Researcher: The target is late blight resistance protein-like protein R1A-3 from Forsythieae, and the binder is a nanobody, numbered straight along its chain.

Target sequence: MSPNTALVSLFIFDSVLDDLMHLINNNSDRIVDVNDQIVMLHEELMLLGSSVTDIAVQQEAGHEDILIRAVDIAYEVEYVINSFPPVWYLTLRLPQLIEKIQLIRMSILEIKNKIYVAGVPRTFKISR

Starting nanobody sequence: QVQLQESGGGLVQAGGSLRVSCAASGRTISDYTMAWFRQAPGKEREFLAAMTRAGVTLYGDSVRGRFTISRDYAKNSVDLQLDGLRPEDTAVYYCAARTEPGFLSKEESYDYWGQGTQVTVSS

This is the structural model for those sequences.
Amino acid sequence: MSPNTALVSLFIFDSVLDDLMHLINNNSDRIVDVNDQIVMLHEELMLLGSSVTDIAVQQEAGHEDILIRAVDIAYEVEYVINSFPPVWYLTLRLPQLIEKIQLIRMSILEIKNKIYVAGVPRTFKISR
Amino acid sequence: QVQLQESGGGLVQAGGSLRVSCAASGRTISDYTMAWFRQAPGKEREFLAAMTRAGVTLYGDSVRGRFTISRDYAKNSVDLQLDGLRPEDTAVYYCAARTEPGFLSKEESYDYWGQGTQVTVSS
Repeated sequence: MSPNTALVSLFIFDSVLDDLMHLINNNSDRIVDVNDQIVMLHEELMLLGSSVTDIAVQQEAGHEDILIRAVDIAYEVEYVINSFPPVWYLTLRLPQLIEKIQLIRMSILEIKNKIYVAGVPRTFKISR
Repeated sequence: QVQLQESGGGLVQAGGSLRVSCAASGRTISDYTMAWFRQAPGKEREFLAAMTRAGVTLYGDSVRGRFTISRDYAKNSVDLQLDGLRPEDTAVYYCAARTEPGFLSKEESYDYWGQGTQVTVSS
């Protein structure tokens, strides 16, 4: 996946975040037992989208796999919530989705930490 | 690291209103999930309200419909409007902040705390 294709695919995050807000606002009585989990999913996905956007605009090699996984989880969330599932299904799937997002965010944090630690270009360090 | 300072507490008659404010310094509130808790003498700290960075709100059952959380980005503050006050609302009111996701209603989810402001409701 090219960086430009990845950037276009990132619009899925805005769509899914909007769908989550509609679920929270329009279904509060139905989802009361999972409301905290849905709010947490919204927070996790928002942070993931922001982090993925930051990585994508930097255009460094080796990041395409993490971008694909992040877009895939966003589509998975979209699929789950747009089926208007019963609450028992949300109780099953929400912890799984949250965990997947957290793992991807951890991987992105590791990439960012390596970038900041190695911020001096290698040619400058090697030439001295 | 964000530093939090509550203000606006005081003495008010039952049925009255107060607005408590949490001024943040060192960092902008736009990066934080913000919450309000309270603690009466001899009681555990009680969740009142929170707002995520994206504006999603949650209220404690005892205050839903009476309290309203809001952000003032110009003042870099998070406010809690307290309406329909009762003597049992008497407590120290605390502001809290965090950056990482977690359950909004759990005090252990928050990393930064103010020193609190006293609200006293007389009958």

Every structure here is a computer prediction, and the binding outcomes are derived from how the predicted interfaces score, not from measurement. The first mutant carries two mutations: L to T at position 58, in CDR2, and S to N at position 109, in CDR3. How does it fare?

Modeller: The pair is predicted to be helpful, so both mutations go into the parent sequence. The contacts explain little. L58 only grazes the target's N35 and D36, and T58 touches N35 and V39 just as lightly. Neither S109 nor N109 holds a lasting contact with the target. Threonine is smaller and more polar than leucine, which may suit an edge position, but the two mutations arrive together and the gain can't be assigned to either.

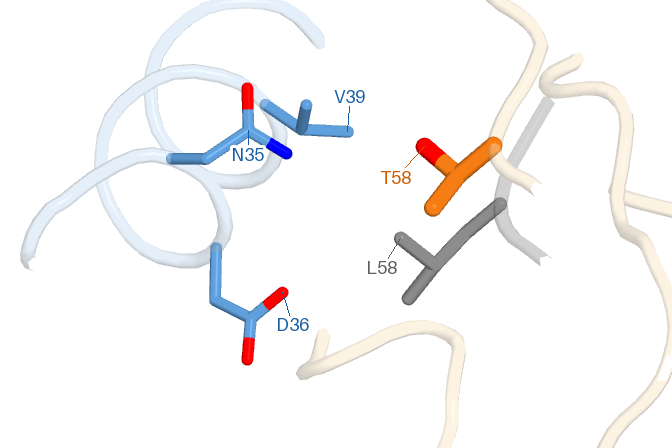
L58T in close-up, with the old side chain in gray, the new one in orange and the target's N35, D36 and V39 in blue. Here and below, any dashes link polar atoms that lie close in one sampled model; the description keeps to bonds found in a majority of the models.

Researcher: Next is F to L at position 103, in CDR3. Does the ring matter there?

Modeller: This mutation is predicted to be harmful, and the parent sequence stays as it is. F103 lies against the target's D36, Q37 and M40, and L103 still reaches all three, although the predicted pose shifts. Leucine is greasy but has no aromatic ring, so a likely reason is that it fills the same place less well.

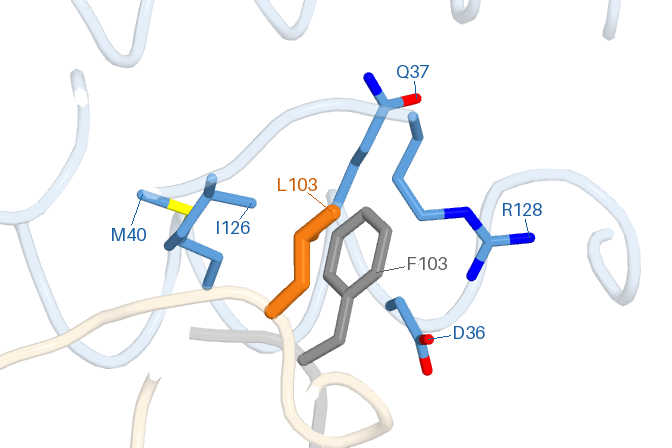
F103L in close-up, with the target's D36, Q37, M40, I126 and R128.

Researcher: Back to CDR2, then: A to S at position 54, which adds a single hydroxyl.

Modeller: Also predicted to be harmful, so alanine stays. A54 makes only glancing contact with the target's M21, H42 and M46. S54 presses more firmly on M46 but no longer touches the other two. Perhaps a polar hydroxyl gains little against methionine's oily side chain. More contact with one residue doesn't guarantee a better predicted interface.

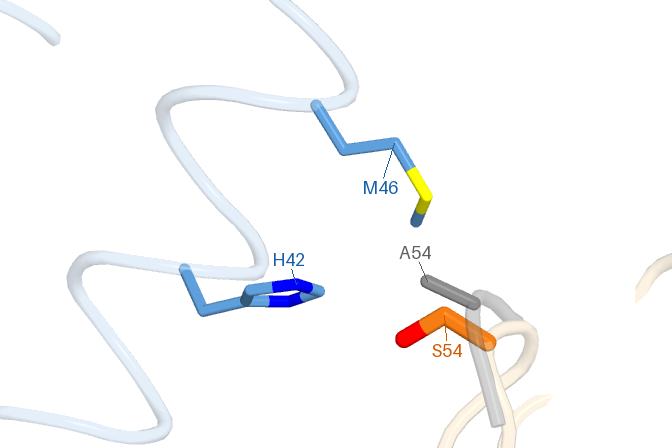
A54S in close-up, with the target's H42 and M46.

Researcher: What about R to T at position 98, at the start of the CDR3 stretch that meets the target?

Modeller: It is predicted to be strongly harmful and is not kept. R98 forms a salt bridge with the target's E43. T98 can't, having no charge, and hydrogen-bonds to the target's K125 instead. The binder's R53 takes over the salt bridge to E43, but T52 loses its contact with that same glutamate. The likely inference is that the swap of partners doesn't repay what is lost around E43.

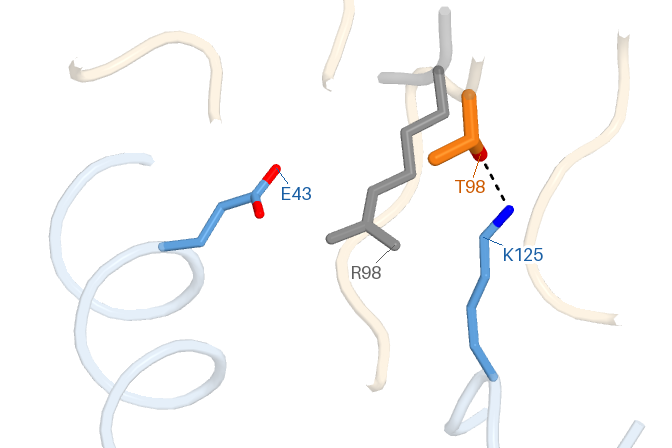
R98T in close-up, with the target's E43 and K125.

Researcher: The next mutant pairs V to P at position 56, in CDR2, with T to R at position 99, in CDR3.

Modeller: Together they are predicted to be strongly harmful, and the parent sequence is unchanged. V56 sits among the target's M21, I24, V39 and H42, a mostly greasy patch, while T99 only brushes L47. With both mutations in place, the prediction no longer settles on a reliable arrangement, so there are no new contacts to interpret. Proline restricts the backbone and arginine adds bulk and charge; either could be to blame, and this mutant can't say which.

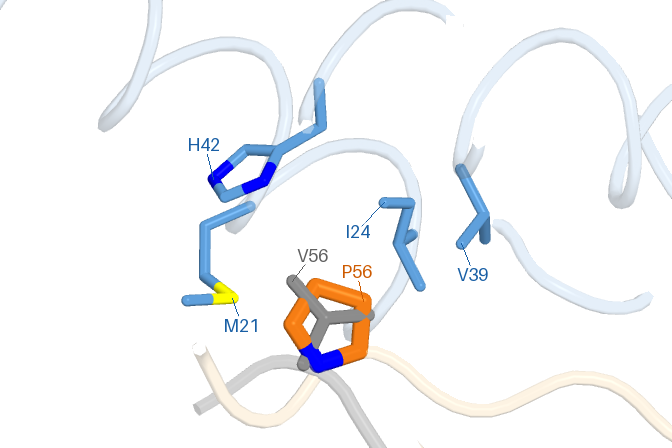
V56P in close-up, with the target's M21, I24, V39 and H42.

Researcher: Then V to S at position 56, together with R to T at position 98.

Modeller: That pair is predicted to be strongly harmful too, and neither mutation is carried forward. The parent's V56 contacts with M21, I24, V39 and H42, and its R98 salt bridge with E43, can't be traced in a dependable pose. R98T is already strongly harmful by itself, so it may account for the whole result. Serine is a poor chemical match for a greasy patch, but its own share remains unknown.

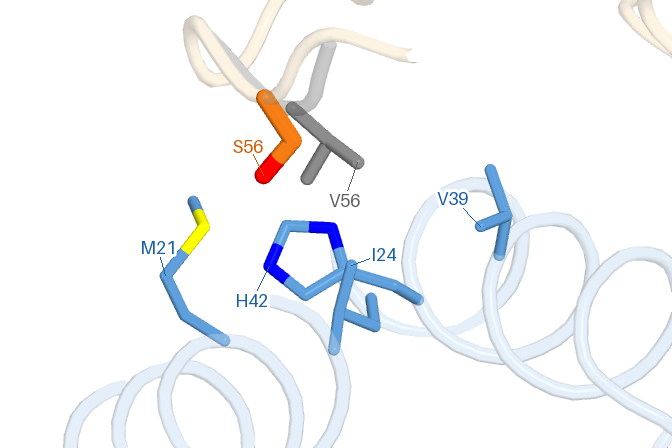
V56S laid onto the earlier design's pose, with the target's M21, I24, V39 and H42.

Researcher: Suppose position 56 stays greasy but grows: V to F there, combined with R to I at position 98.

Modeller: Again the prediction is strongly harmful, and the parent sequence stands. No trustworthy pose emerges, so the fate of the contacts at either position is unclear. Phenylalanine may be too large for valine's place, and isoleucine can't form the salt bridge that R98 makes with the target's E43. Both are possible causes, and the mutant doesn't separate them.

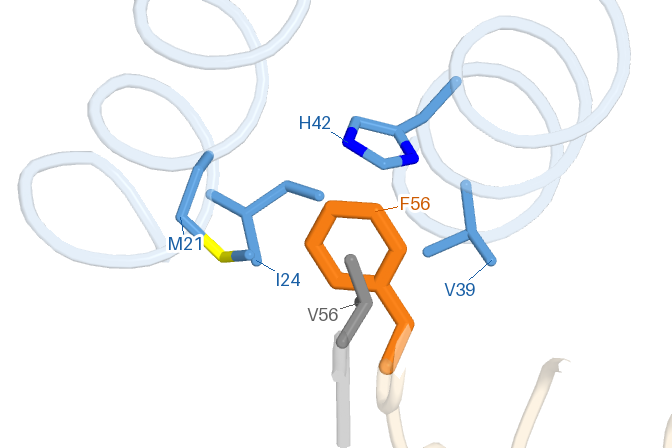
V56F in close-up, with the target's M21, I24, V39 and H42.

Researcher: Another double: R to W at position 53, in CDR2, and F to H at position 103, in CDR3.

Modeller: The combination is predicted to be strongly harmful, so both original residues remain. In the parent sequence, R53 rests on the target's M46 and F103 on D36, Q37 and M40. The mutant gives no binding arrangement worth reading in detail. Tryptophan removes a positive charge and histidine is more polar than phenylalanine, but the blame can't be divided between them.

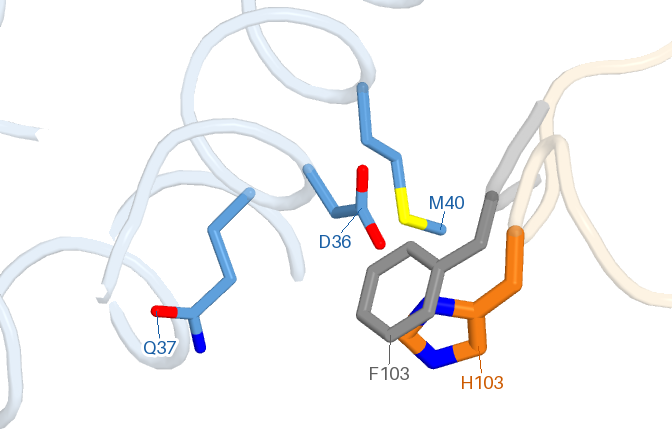
F103H in close-up, with the target's D36, Q37 and M40.

Researcher: Position 103 alone again, now with a larger aromatic: F to W.

Modeller: It is predicted to be strongly harmful, and phenylalanine stays. W103 keeps its contacts with the target's D36 and Q37 but loses M40, and the binder's V56 comes away from H42. Tryptophan's extra size is the likely problem, since an aromatic ring is still present.

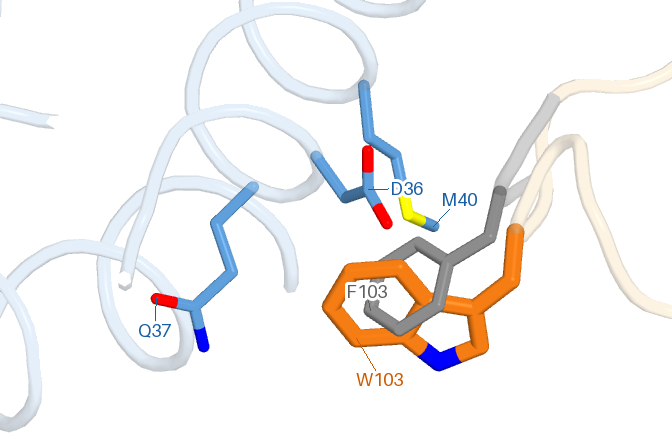
F103W in close-up, with the target's D36, Q37 and M40.

Researcher: And A to R at position 54, a long, charged side chain in CDR2?

Modeller: Predicted to be strongly harmful; the parent sequence keeps its alanine. A54 lightly touches M21, H42 and M46 on the target, and with R54 the predicted complex loses its definition. Arginine probably brings too much bulk, and a charge besides, to a spot where alanine only just makes contact.

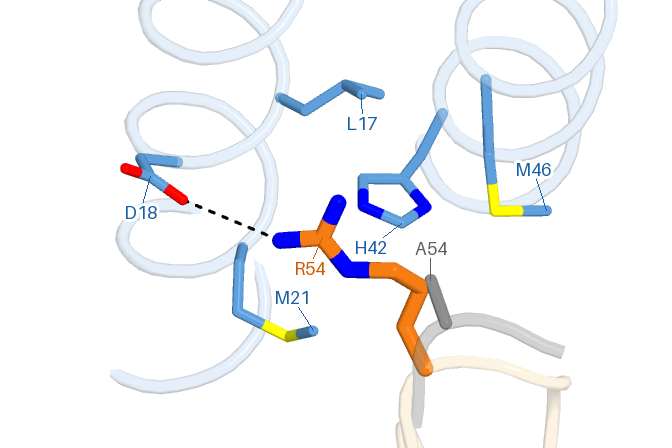
A54R in close-up, with the target's L17, D18, M21, H42 and M46.

Researcher: Now the opposite direction at position 54: A to G, which removes the side chain.

Modeller: This one is predicted to be helpful, and G54 joins the parent sequence. The contacts hardly change: glycine grazes the same M21, H42 and M46 that alanine does. They don't explain the gain, though having less bulk at this close-set point may help.

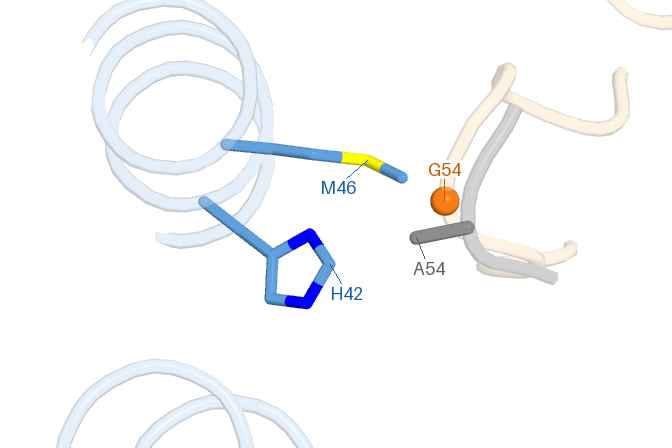
A54G in close-up, with the target's H42 and M46.

Researcher: With G54 in place, F to L at position 103 can be asked again.

Modeller: It is still predicted to be harmful, and F103 is retained. This time the loss is visible: F103 touches the target's D36, Q37 and M40, while L103 keeps only D36. The smaller side chain without a ring seems to cover less of the surface.

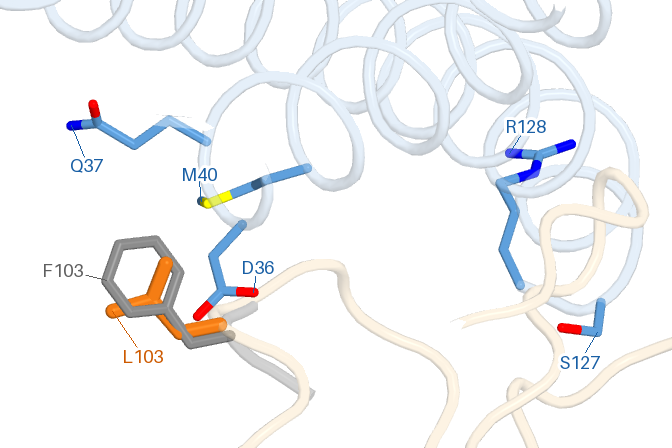
F103L in the G54 background, with the target's D36, Q37, M40, S127 and R128.

Researcher: Position 98 also returns, with R to L.

Modeller: The mutation is predicted to be helpful, and L98 enters the parent sequence. The salt bridge from R98 to the target's E43 disappears, and L98 has only slight contact with K125. Around it, however, the binder's R53 forms a salt bridge with E43 and reaches L47, and the backbone of G54 hydrogen-bonds to E43. A fair inference is that R53 replaces the lost charge pairing. R53 does so with T98 as well, so that alone doesn't explain why leucine fares better than threonine.

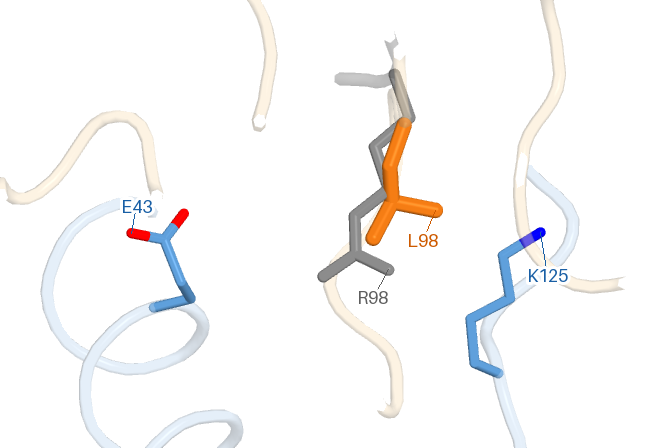
R98L in close-up, with the target's E43 and K125.

Researcher: Next is a charge reversal in CDR3, E to R at position 100.

Modeller: Reversing the charge is predicted to be strongly harmful, so E100 stays. It forms salt bridges with the target's R105 and R122 and also lies against F124 and K125. R100 yields no reliable pose. The likely cause is repulsion, because a positive side chain now faces a positively charged part of the target.

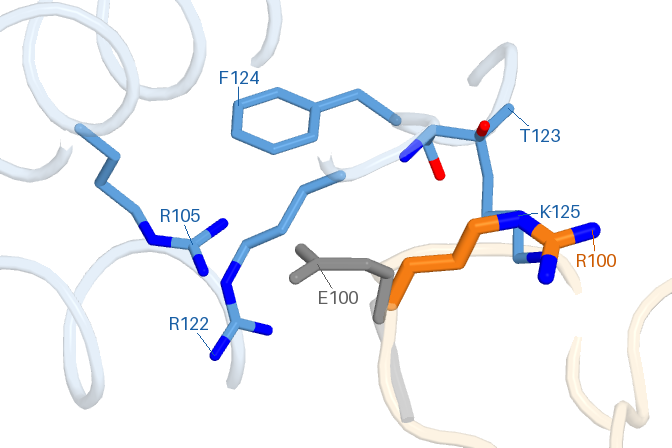
E100R laid onto the earlier design's pose, with the target's R105, R122, T123, F124 and K125.

Researcher: Would a neutral, greasy residue do better there, E to L at position 100?

Modeller: No, it is also predicted to be strongly harmful, and the parent sequence is untouched. L100 rests on the target's T123 and F124, but both salt bridges are gone, and the binder's N109 loses its contact with K125. Greasy contact apparently doesn't make up for the missing negative charge.

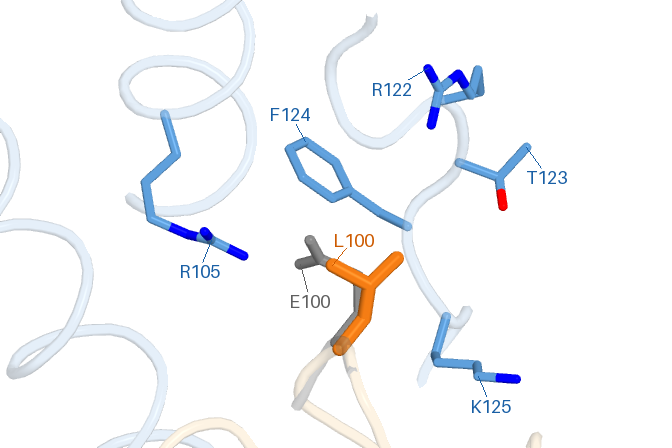
E100L in close-up, with the target's R105, R122, T123, F124 and K125.

Researcher: Its neighbor, then: P to I at position 101.

Modeller: That is predicted to be strongly harmful, and proline remains. P101 nestles against the target's E43, E44 and L47, whereas the I101 mutant has no dependable pose. Isoleucine is greasy too, so losing proline's stiffness may matter, but the contacts can't confirm it.

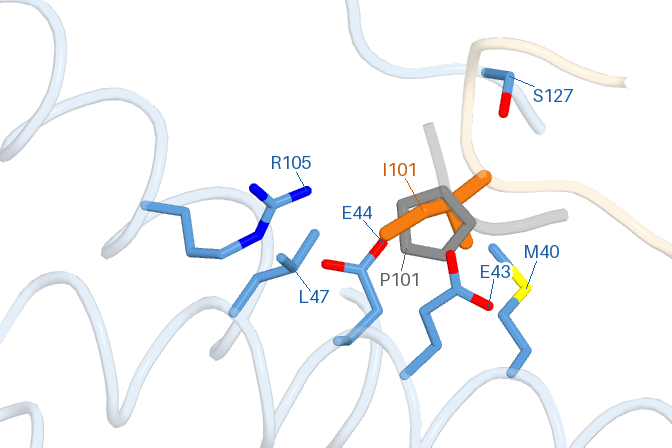
P101I in close-up, with the target's M40, E43, E44, L47, R105 and S127.

Researcher: One more at position 98, starting from the leucine: L to Y.

Modeller: It is predicted to be strongly harmful, so L98 stays. Y98 trades a light touch on the target's K125 for an equally light one on E43. Meanwhile G54 loses its backbone hydrogen bond to E43, E100 its salt bridge with R122, and F103 its contact with S127. Tyrosine's bulk probably disturbs the neighbors that do the real work.

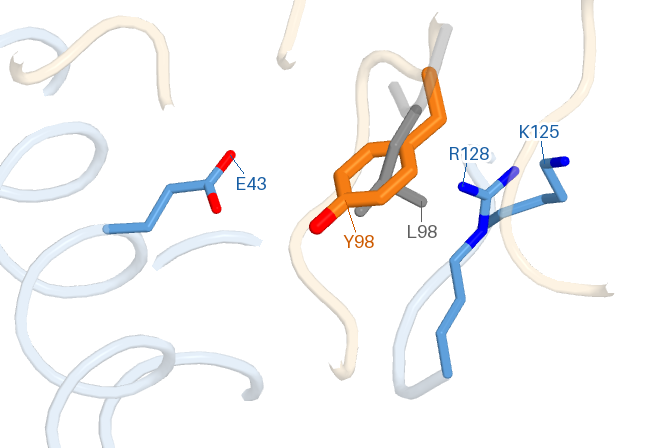
L98Y in close-up, with the target's E43, K125 and R128.

Researcher: Which sequence stands at the end?

Modeller: The parent sequence with L58T, S109N, A54G and R98L, which is predicted to be far better than the starting nanobody.

Final nanobody sequence: QVQLQESGGGLVQAGGSLRVSCAASGRTISDYTMAWFRQAPGKEREFLAAMTRGGVTTYGDSVRGRFTISRDYAKNSVDLQLDGLRPEDTAVYYCAALTEPGFLSKEENYDYWGQGTQVTVSS

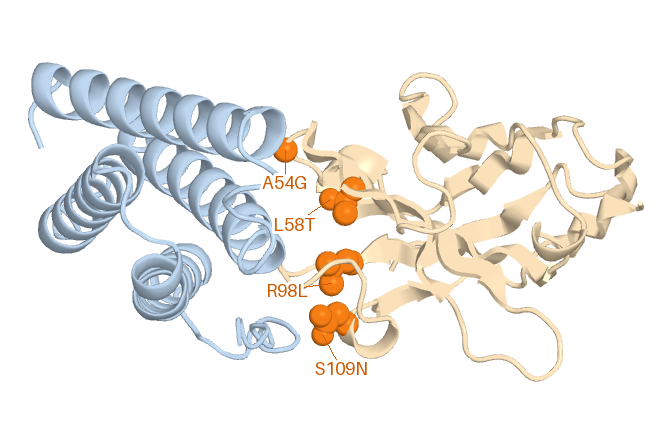
The whole final complex, with the target in pale blue, the binder in pale orange and the side chains that differ from the start as orange spheres.

Researcher: So what does this target want from a binder?

Modeller: The predictions favor a negative side chain at position 100, facing the target's R105 and R122; both the positive and the greasy replacement are strongly harmful. At 103 they favor phenylalanine, near D36, Q37 and M40: leucine falls short twice, and tryptophan does worse.

At 54, small is best. Glycine beats alanine, serine is harmful and arginine strongly so. Position 98 accepts leucine while R53 pairs with the target's E43, but threonine and tyrosine are strongly harmful there, so neither polarity nor bulk looks welcome.

Proline at 101 is worth keeping, on the evidence of one replacement. Valine at 56 suits the patch formed by M21, I24, V39 and H42, but its mutations were only tried alongside others, so its importance is likely, not shown. The same doubt covers R53, and the shared gain from L58T and S109N. Above all, the predictions advise against putting positive charge opposite R105 and R122, or bulk where CDR2 sits close to the target.